# Nanobody mutants against a JAB domain-containing protein from Myxococcaceae

Target, the JAB domain-containing protein: MACPLPSASAPALYVSDGYRVRLAPGVLAKALRLARVRAPLETGGLLLGAVVDGEAHVLAITGPGRRAVRGRVGFAADRVRDNRLLGRVSPCLRYLGDWHTHPGGPARLSRTDEASVRETLNAERPEVLHLLLSGPSAMQGHVVASVFTAVCGEAAIRRMEVVL

Starting nanobody, numbered sequentially along the chain: QLQLVETGGGLVKPGGSLRLSCVVSGFTSSLALSAWVRQAPGKELEWVSYILPGVDFIYYEDSVKGRFTISTDNAKNTLYLQMSSLKPEDTAVYYCARQADIFSDYFYWGQGTQVTVSS

In silico complex, binder last:
Amino acid sequence: MACPLPSASAPALYVSDGYRVRLAPGVLAKALRLARVRAPLETGGLLLGAVVDGEAHVLAITGPGRRAVRGRVGFAADRVRDNRLLGRVSPCLRYLGDWHTHPGGPARLSRTDEASVRETLNAERPEVLHLLLSGPSAMQGHVVASVFTAVCGEAAIRRMEVVL
Amino acid sequence: QLQLVETGGGLVKPGGSLRLSCVVSGFTSSLALSAWVRQAPGKELEWVSYILPGVDFIYYEDSVKGRFTISTDNAKNTLYLQMSSLKPEDTAVYYCARQADIFSDYFYWGQGTQVTVSS
């Protein structure tokens, strides 16, 4: 049983070599609010959502302090033994990648940023996203949202193109 | 590991209210999707509502919007479903479901609680 996605109006679409990412409008608005509260310090968090029909849908974000150790939590075998489990369902809201900010900084990932993005890739997660907000030190006025994708086996982290 | 126990079901007349509770015990992450799922007689399982506590993200199935409210009490590790303006078509077994954490593809399910809306 697949978890249904919430309806979303006119989400921003990003593309690169057949990879498609939709950011729900509330995602950018929330990231901007968090960026402004923390400016001129960097902030960030997780990108959450689902993949449907080959498109990644970013539906929510977290703020700082949510970057838990990227590992397995719990054990599948334990759930089978409990008999209280009805069954398994695919998650409708899961980790897709990270976001962070560059107050007074460039609209590109640093070498440290790229290393962090690559650390989230593995066999169960062969593709991840990164959302970067960059702009003035106060994060007001001209703030640029950039979306990047990283794929296992590809040397470059790619900037995605915004559609419309 | 995780144990989920639903309570608060019962028989209620149309237009009535119930509050379902789900106590979660065992190891849990602070960031995990929590949900209510139901199965009406002869029907497939359907998502009723889900919430990610600490993130402003809540989903309601269309037929329950405005009538049901999902909430959590993190101090008690409890998930709630406040049901109001109940209709006969809300008759179902209601299950609590919980992700181990947001990085996991697995949900754990409780045993279910029966809700019957009948004259």

All structures, and all judgments of how a mutation affected binding, were computed rather than measured.

## Glutamine in place of Tyr106, leucine in place of Phe107

With these CDR3 mutations, the nanobody was predicted to outbind the starting design. Tyr106 had rested against target Ala76, Arg79 and Arg88, whereas glutamine found no lasting partner. Leucine kept the phenylalanine's nonpolar contacts with target Val89 and Pro91. Elsewhere, binder Gln99 reached target Pro91 and binder Trp109 hydrogen-bonded to the backbone of target Asp82, which may have offset the lost packing. Both mutations were carried forward.

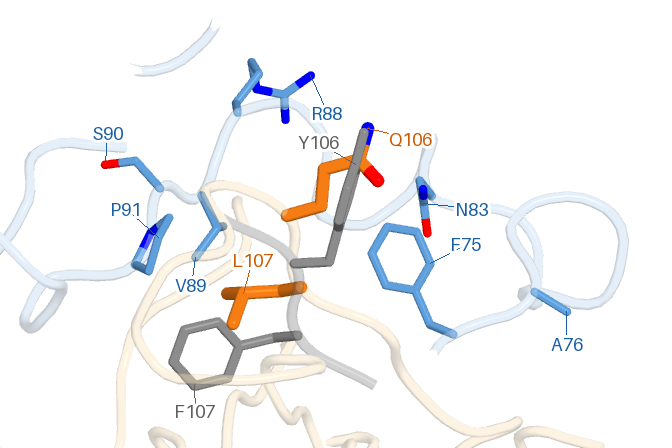
Gln106 and Leu107 near target Ala76, Arg88, Val89 and Pro91, with old side chains gray, new ones orange and target residues blue. Throughout, dashed lines are the polar contacts of just the one model drawn; the text follows the consensus of the predictions, so the two can differ.

## Glutamine in place of Leu31, aspartate in place of Leu107

The prediction was that this pair greatly weakened binding relative to the best design so far. Binder Leu31 had only grazed the target, while Leu107 had covered target Val89 and Pro91. The mutant could not be placed reliably, perhaps because a charge is costly to bury against those nonpolar residues.

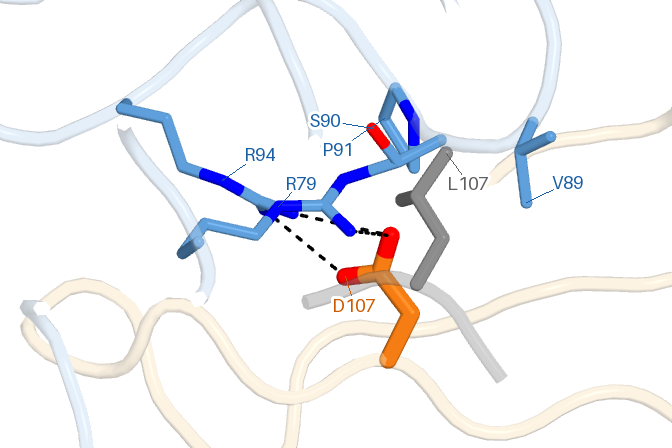
Asp107 near target Val89, Ser90 and Pro91.

## Tryptophan in place of Phe57 and Phe103, leucine in place of Gln99

Owing to these mutations, the modelled complex weakened sharply, and its arrangement became uncertain. Binder Phe57 had contacted target Pro6, Leu59, Ala60 and Leu93, and binder Phe103 had met target Val69, Tyr95 and Arg125. Larger rings may have crowded either site, and leucine's side chain could not reproduce Gln99's hydrogen bond to the target Leu93 backbone.

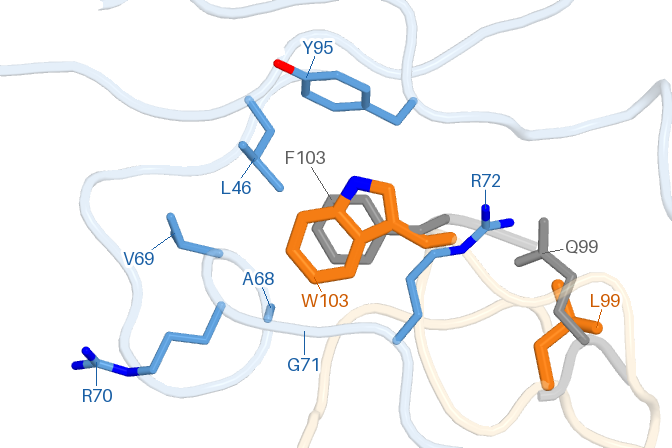
Trp103 and Leu99, shown with target Ala68, Val69 and Tyr95.

## Asparagine in place of Phe103

Asparagine here was predicted to impair binding. It hydrogen-bonded to the backbone of target Val69 but gave up the ring's packing against target Val69, Tyr95 and Arg125. The polar bond apparently did not repay the loss of a broad aromatic surface, and Phe103 stayed.

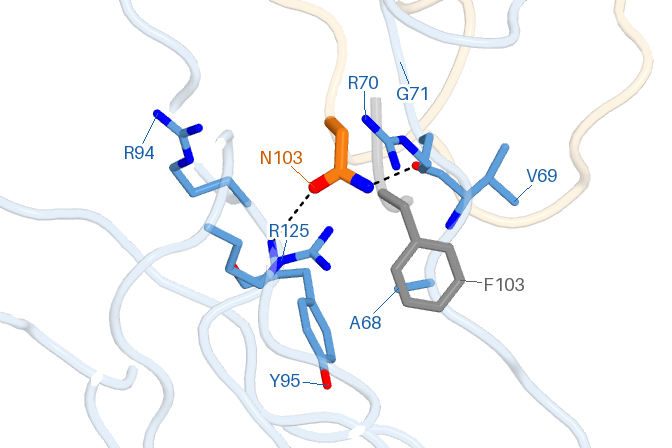
Asn103 near target Val69, Tyr95 and Arg125.

## Tryptophan in place of Gly54 and Asp101, glutamine in place of Phe103

This mutant was built from the best design so far and was computed to be much the weaker binder. No dependable complex emerged. The backbone of binder Gly54 had hydrogen-bonded to target Arg66, while binder Asp101 had lacked a steady partner. Losing the Phe103 ring probably hurt again, and the bulky tryptophans may have added to the cost.

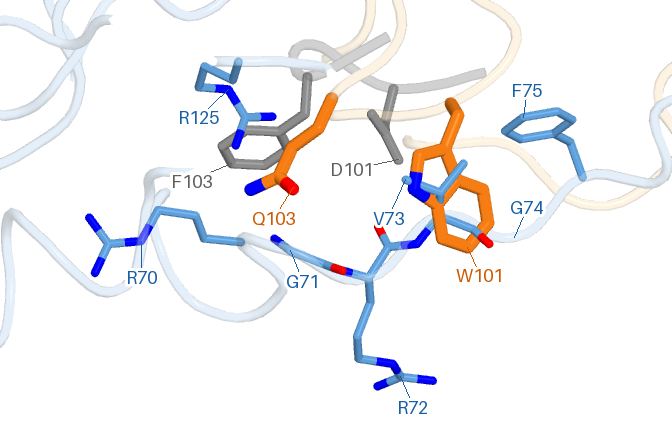
Gln103 and Trp101, laid onto the earlier design's pose, near target Arg70, Val73 and Arg125.

## Glutamate in place of Gly54, aspartate in place of Ser104

With both acidic residues present, the nanobody was expected to outbind the best design so far. Position 54 lost its hydrogen bond to target Arg66, and position 104 still only brushed target Pro91 and Arg94, so their own contacts did not explain the gain. It may have been indirect: binder Val55 now met target Ala60 and Thr62, and binder Phe103 reached target Ala68. Both mutations were kept.

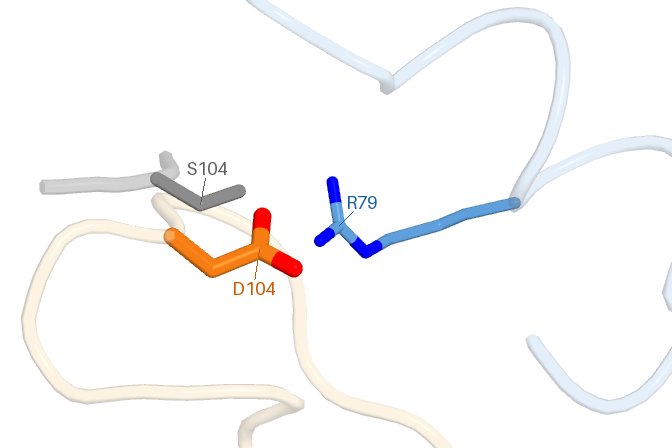
Asp104, shown with target Arg79.

## Serine in place of Tyr50, leucine in place of Phe57, asparagine in place of Asp105

The modelling suggested that these mutations severely weakened binding. Serine lost Tyr50's hydrogen bond to the target Pro4 backbone and its contact with target Cys92. Leucine kept target Leu93 but left Pro6 and Leu59, and neutral asparagine gave up the salt bridge to target Arg94. The binder shifted, losing hydrogen bonds to the backbone of target Ala2, Leu93 and Tyr95. No single mutation could be blamed.

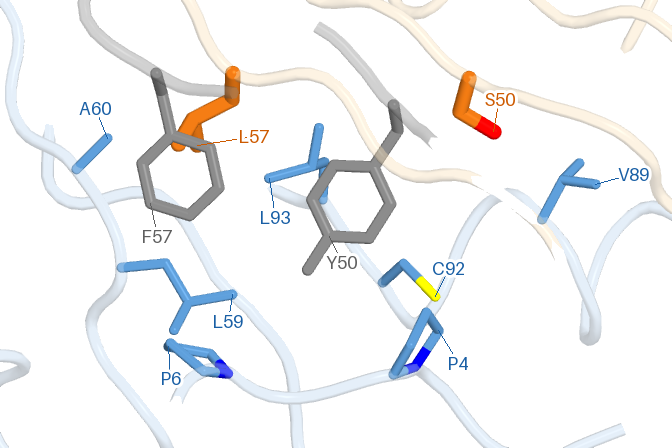
Ser50 and Leu57 near target Pro4, Cys92 and Leu93.

## Threonine in place of Val55

Owing to threonine at this CDR2 position, the predicted complex became far weaker. Valine had nestled against target Leu48, Ala60 and Thr62, whereas threonine only skimmed target Ile61 and Thr62. The side chains are similar in shape, so the likely cause was a hydroxyl replacing a methyl on a largely nonpolar patch.

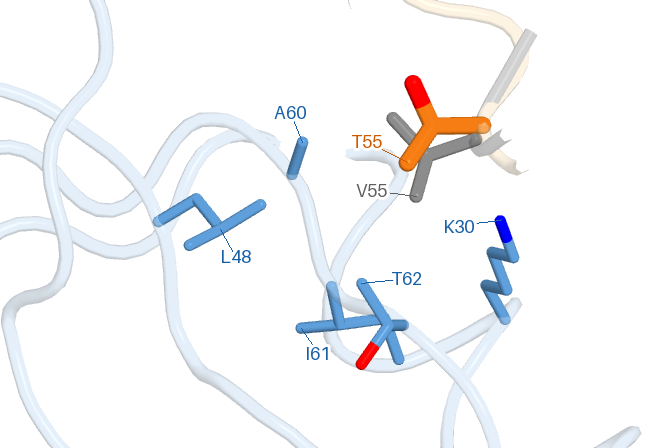
Thr55 near target Leu48, Ala60, Ile61 and Thr62.

## Arginine in place of Ile102, tyrosine in place of Leu107

Together these mutations were computed to impair binding badly. Binder Ile102 had lain against target Leu48 and Arg94, with a backbone-to-backbone hydrogen bond to target Tyr95. Arginine held none of these, and the binder adopted a different pose, with Tyr107 on target Met1 instead of Val89 and Pro91. A long, charged side chain probably suited the isoleucine's site poorly.

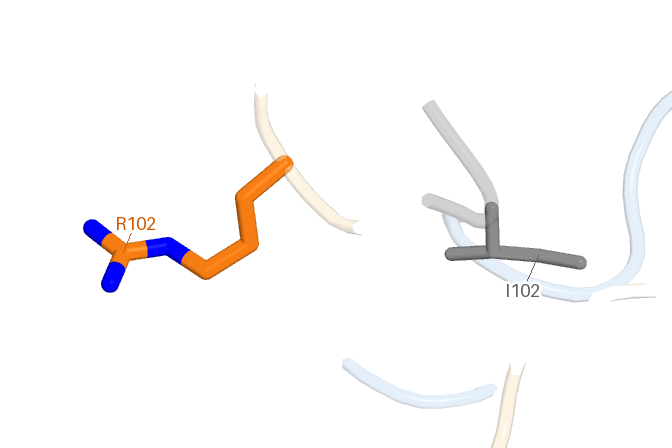
Arg102, with the old binder laid onto the new pose and no target residue close enough to draw.

## Lysine in place of Leu31, serine in place of Asp105

Made from the best design so far, this mutant was predicted to be the weaker binder by a wide margin. Binder Leu31 had touched target Arg66, and binder Asp105 had formed a salt bridge with target Arg94. Lysine may have repelled the first arginine, and serine offered no charge to the second, but there was no trustworthy structure to check.

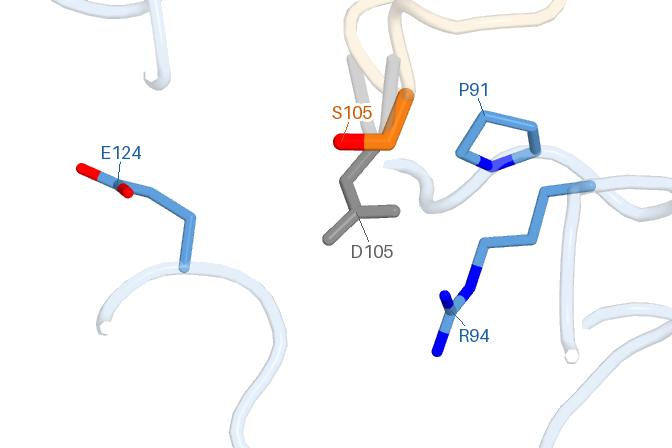
Ser105, laid onto the earlier design's pose, near target Pro91, Arg94 and Glu124.

## Serine in place of Leu33

With serine at this CDR1 position, the nanobody was predicted to outbind the best design so far. Leucine had pressed on target Pro91, Cys92 and Leu93, while serine made only glancing contact. Binder Leu107 gained target Ser90, so the smaller residue may have let this target loop settle against CDR3. The mutation was carried forward.

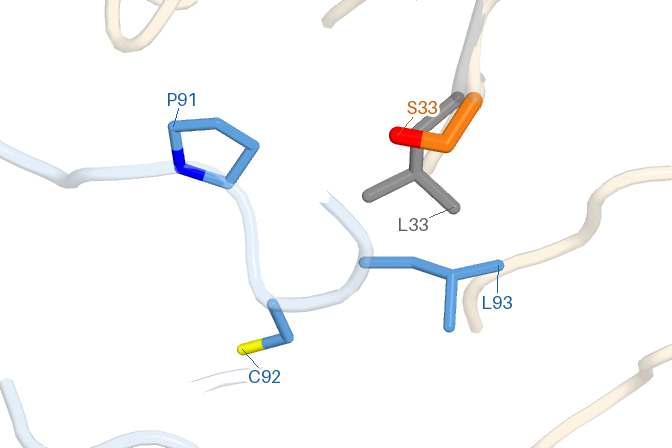
Ser33 beside target Pro91, Cys92 and Leu93.

## Aspartate in place of Ser33, glutamate in place of Tyr108

The computed verdict was that these mutations greatly weakened binding. Binder Tyr108 had made no consistent contact, but Ser33 had sat beside target Pro91 and Leu93, where a carboxylate would probably be poorly solvated. With no reliable placement of the mutant, that explanation remained tentative.

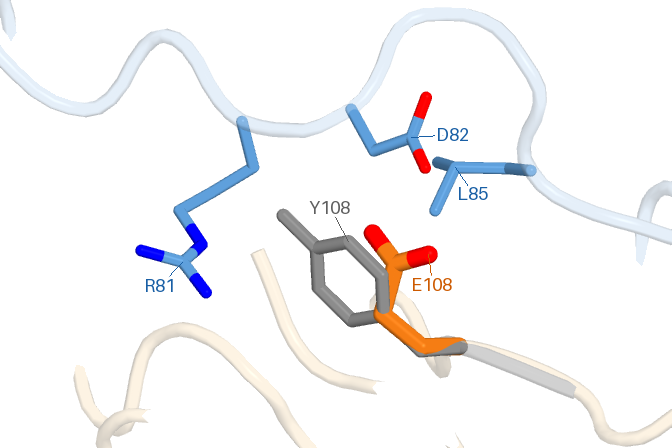
Glu108, laid onto the earlier design's pose, near target Arg81, Asp82 and Leu85.

## Tyrosine in place of Ile102

Owing to this mutation alone, the modelled complex weakened drastically and had no well-defined arrangement. The space that isoleucine had filled against target Leu48 and Arg94 may have been too tight for a hydroxyl-bearing ring without disturbing the backbone bond to target Tyr95.

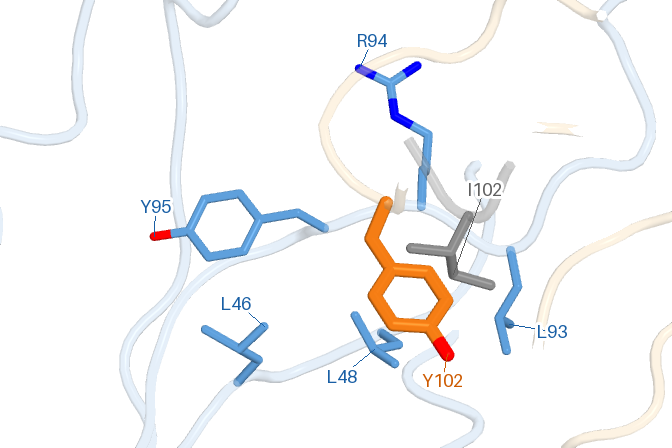
Tyr102 near target Leu48, Arg94 and Tyr95.

## Threonine in place of Val55, tyrosine in place of Ile102

This combination was predicted to impair binding heavily, as each mutation had separately. Both original side chains had touched target Leu48, and the mutant found no convincing fit. Neither mutation appeared to compensate for the other.

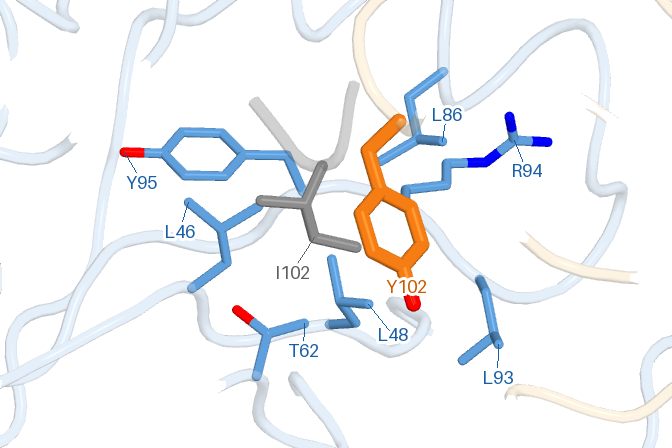
Tyr102 in the double mutant, near target Leu48, Thr62 and Tyr95.

## Leucine in place of Phe57, lysine in place of Gln106, phenylalanine in place of Leu107

This mutant was built from the best design so far and was computed to be the stronger binder. Leu57 retained target Leu59 and Leu93 but lost Pro6. Lys106, like glutamine, hardly reached target Pro91, and Phe107 covered target Val89, Ser90 and Pro91 as leucine had.

In the binder's framework, Gln39 gained a hydrogen bond to target Asn83 and Leu45 met target Leu85, although other contacts lapsed. The contacts did not reveal which mutation helped, and all were kept.

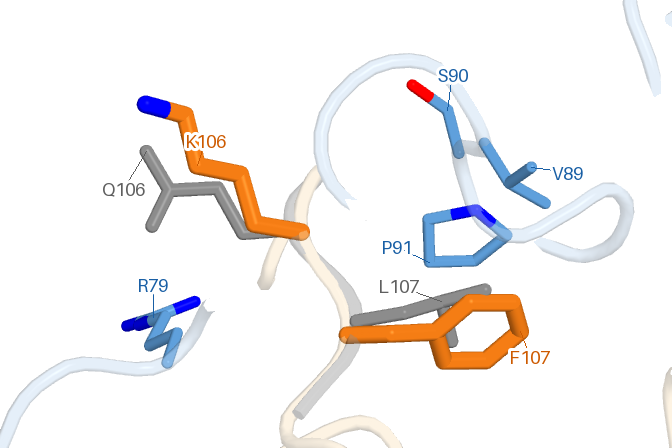
Lys106 and Phe107 near target Val89, Ser90 and Pro91, with the old binder laid onto the new pose.

## Leucine in place of Ile102, tyrosine in place of Phe107

With these mutations, the nanobody was expected to underperform the best design so far. Leucine preserved contact with target Leu48 and Arg94 and the backbone bond to target Tyr95, but lost Leu93. Tyrosine kept the phenylalanine's partners, while binder Gln39 and Tyr95 lost their hydrogen bonds to target Asn83. Altered branching or the added hydroxyl may have disturbed the fit, and neither mutation was kept.

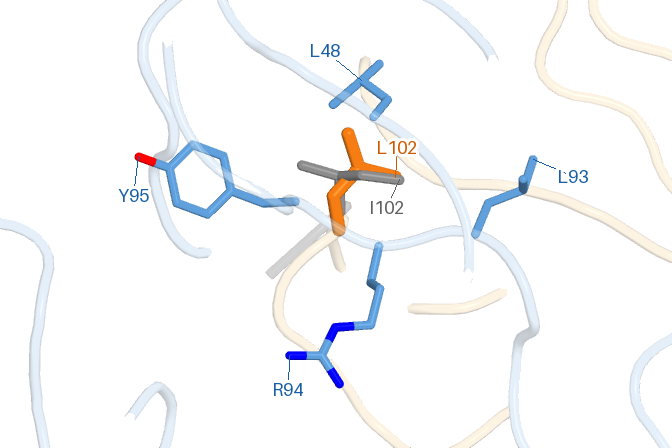
Leu102 near target Leu48, Leu93, Arg94 and Tyr95.

## The final design and what the target favored

The best design overall: QLQLVETGGGLVKPGGSLRLSCVVSGFTSSLASSAWVRQAPGKELEWVSYILPEVDLIYYEDSVKGRFTISTDNAKNTLYLQMSSLKPEDTAVYYCARQADIFDDKFYWGQGTQVTVSS

It differed from the start by Ser33, Glu54, Leu57, Asp104 and Lys106, and was predicted to bind far better, through a confidently modelled interface.

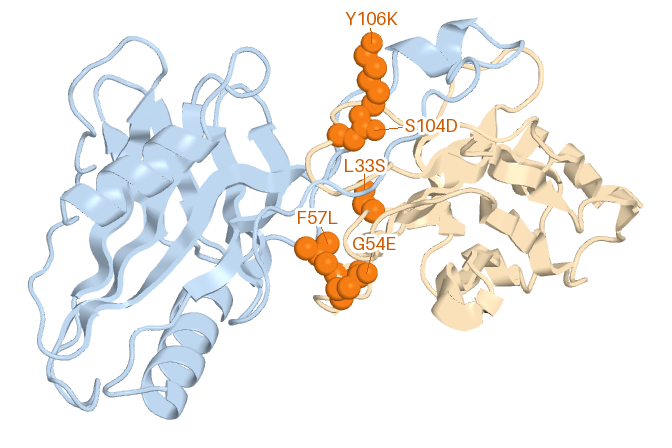
The whole final complex, with the target pale blue, the binder pale orange and side chains that differ from the start as orange spheres.

The predictions favored a binder that gripped the target from Val89 to Tyr95. Binder Gln99 and Ile102 hydrogen-bonded to that stretch's backbone, while binder Trp47 and Tyr50 packed against it and bonded to the target's N-terminal backbone. Framework Gln39, Leu45, Tyr95 and Trp109 extended the interface around target Asn83 and Leu86.

The clearest predicted preferences in the binder were nonpolar: valine at 55, isoleucine at 102 and phenylalanine at 103. Leucine and phenylalanine both served at 57 and 107, small, neutral serine beat leucine at 33, and charges were accommodated at the loosely engaged positions 54, 104 and 106.

The predictions disfavored threonine at 55, tyrosine at 102 and asparagine at 103. On the less certain evidence of combined mutations, they also argued against charges at 33, 102 or 107, and against replacing binder Leu31, Tyr50, Gln99 or Asp105.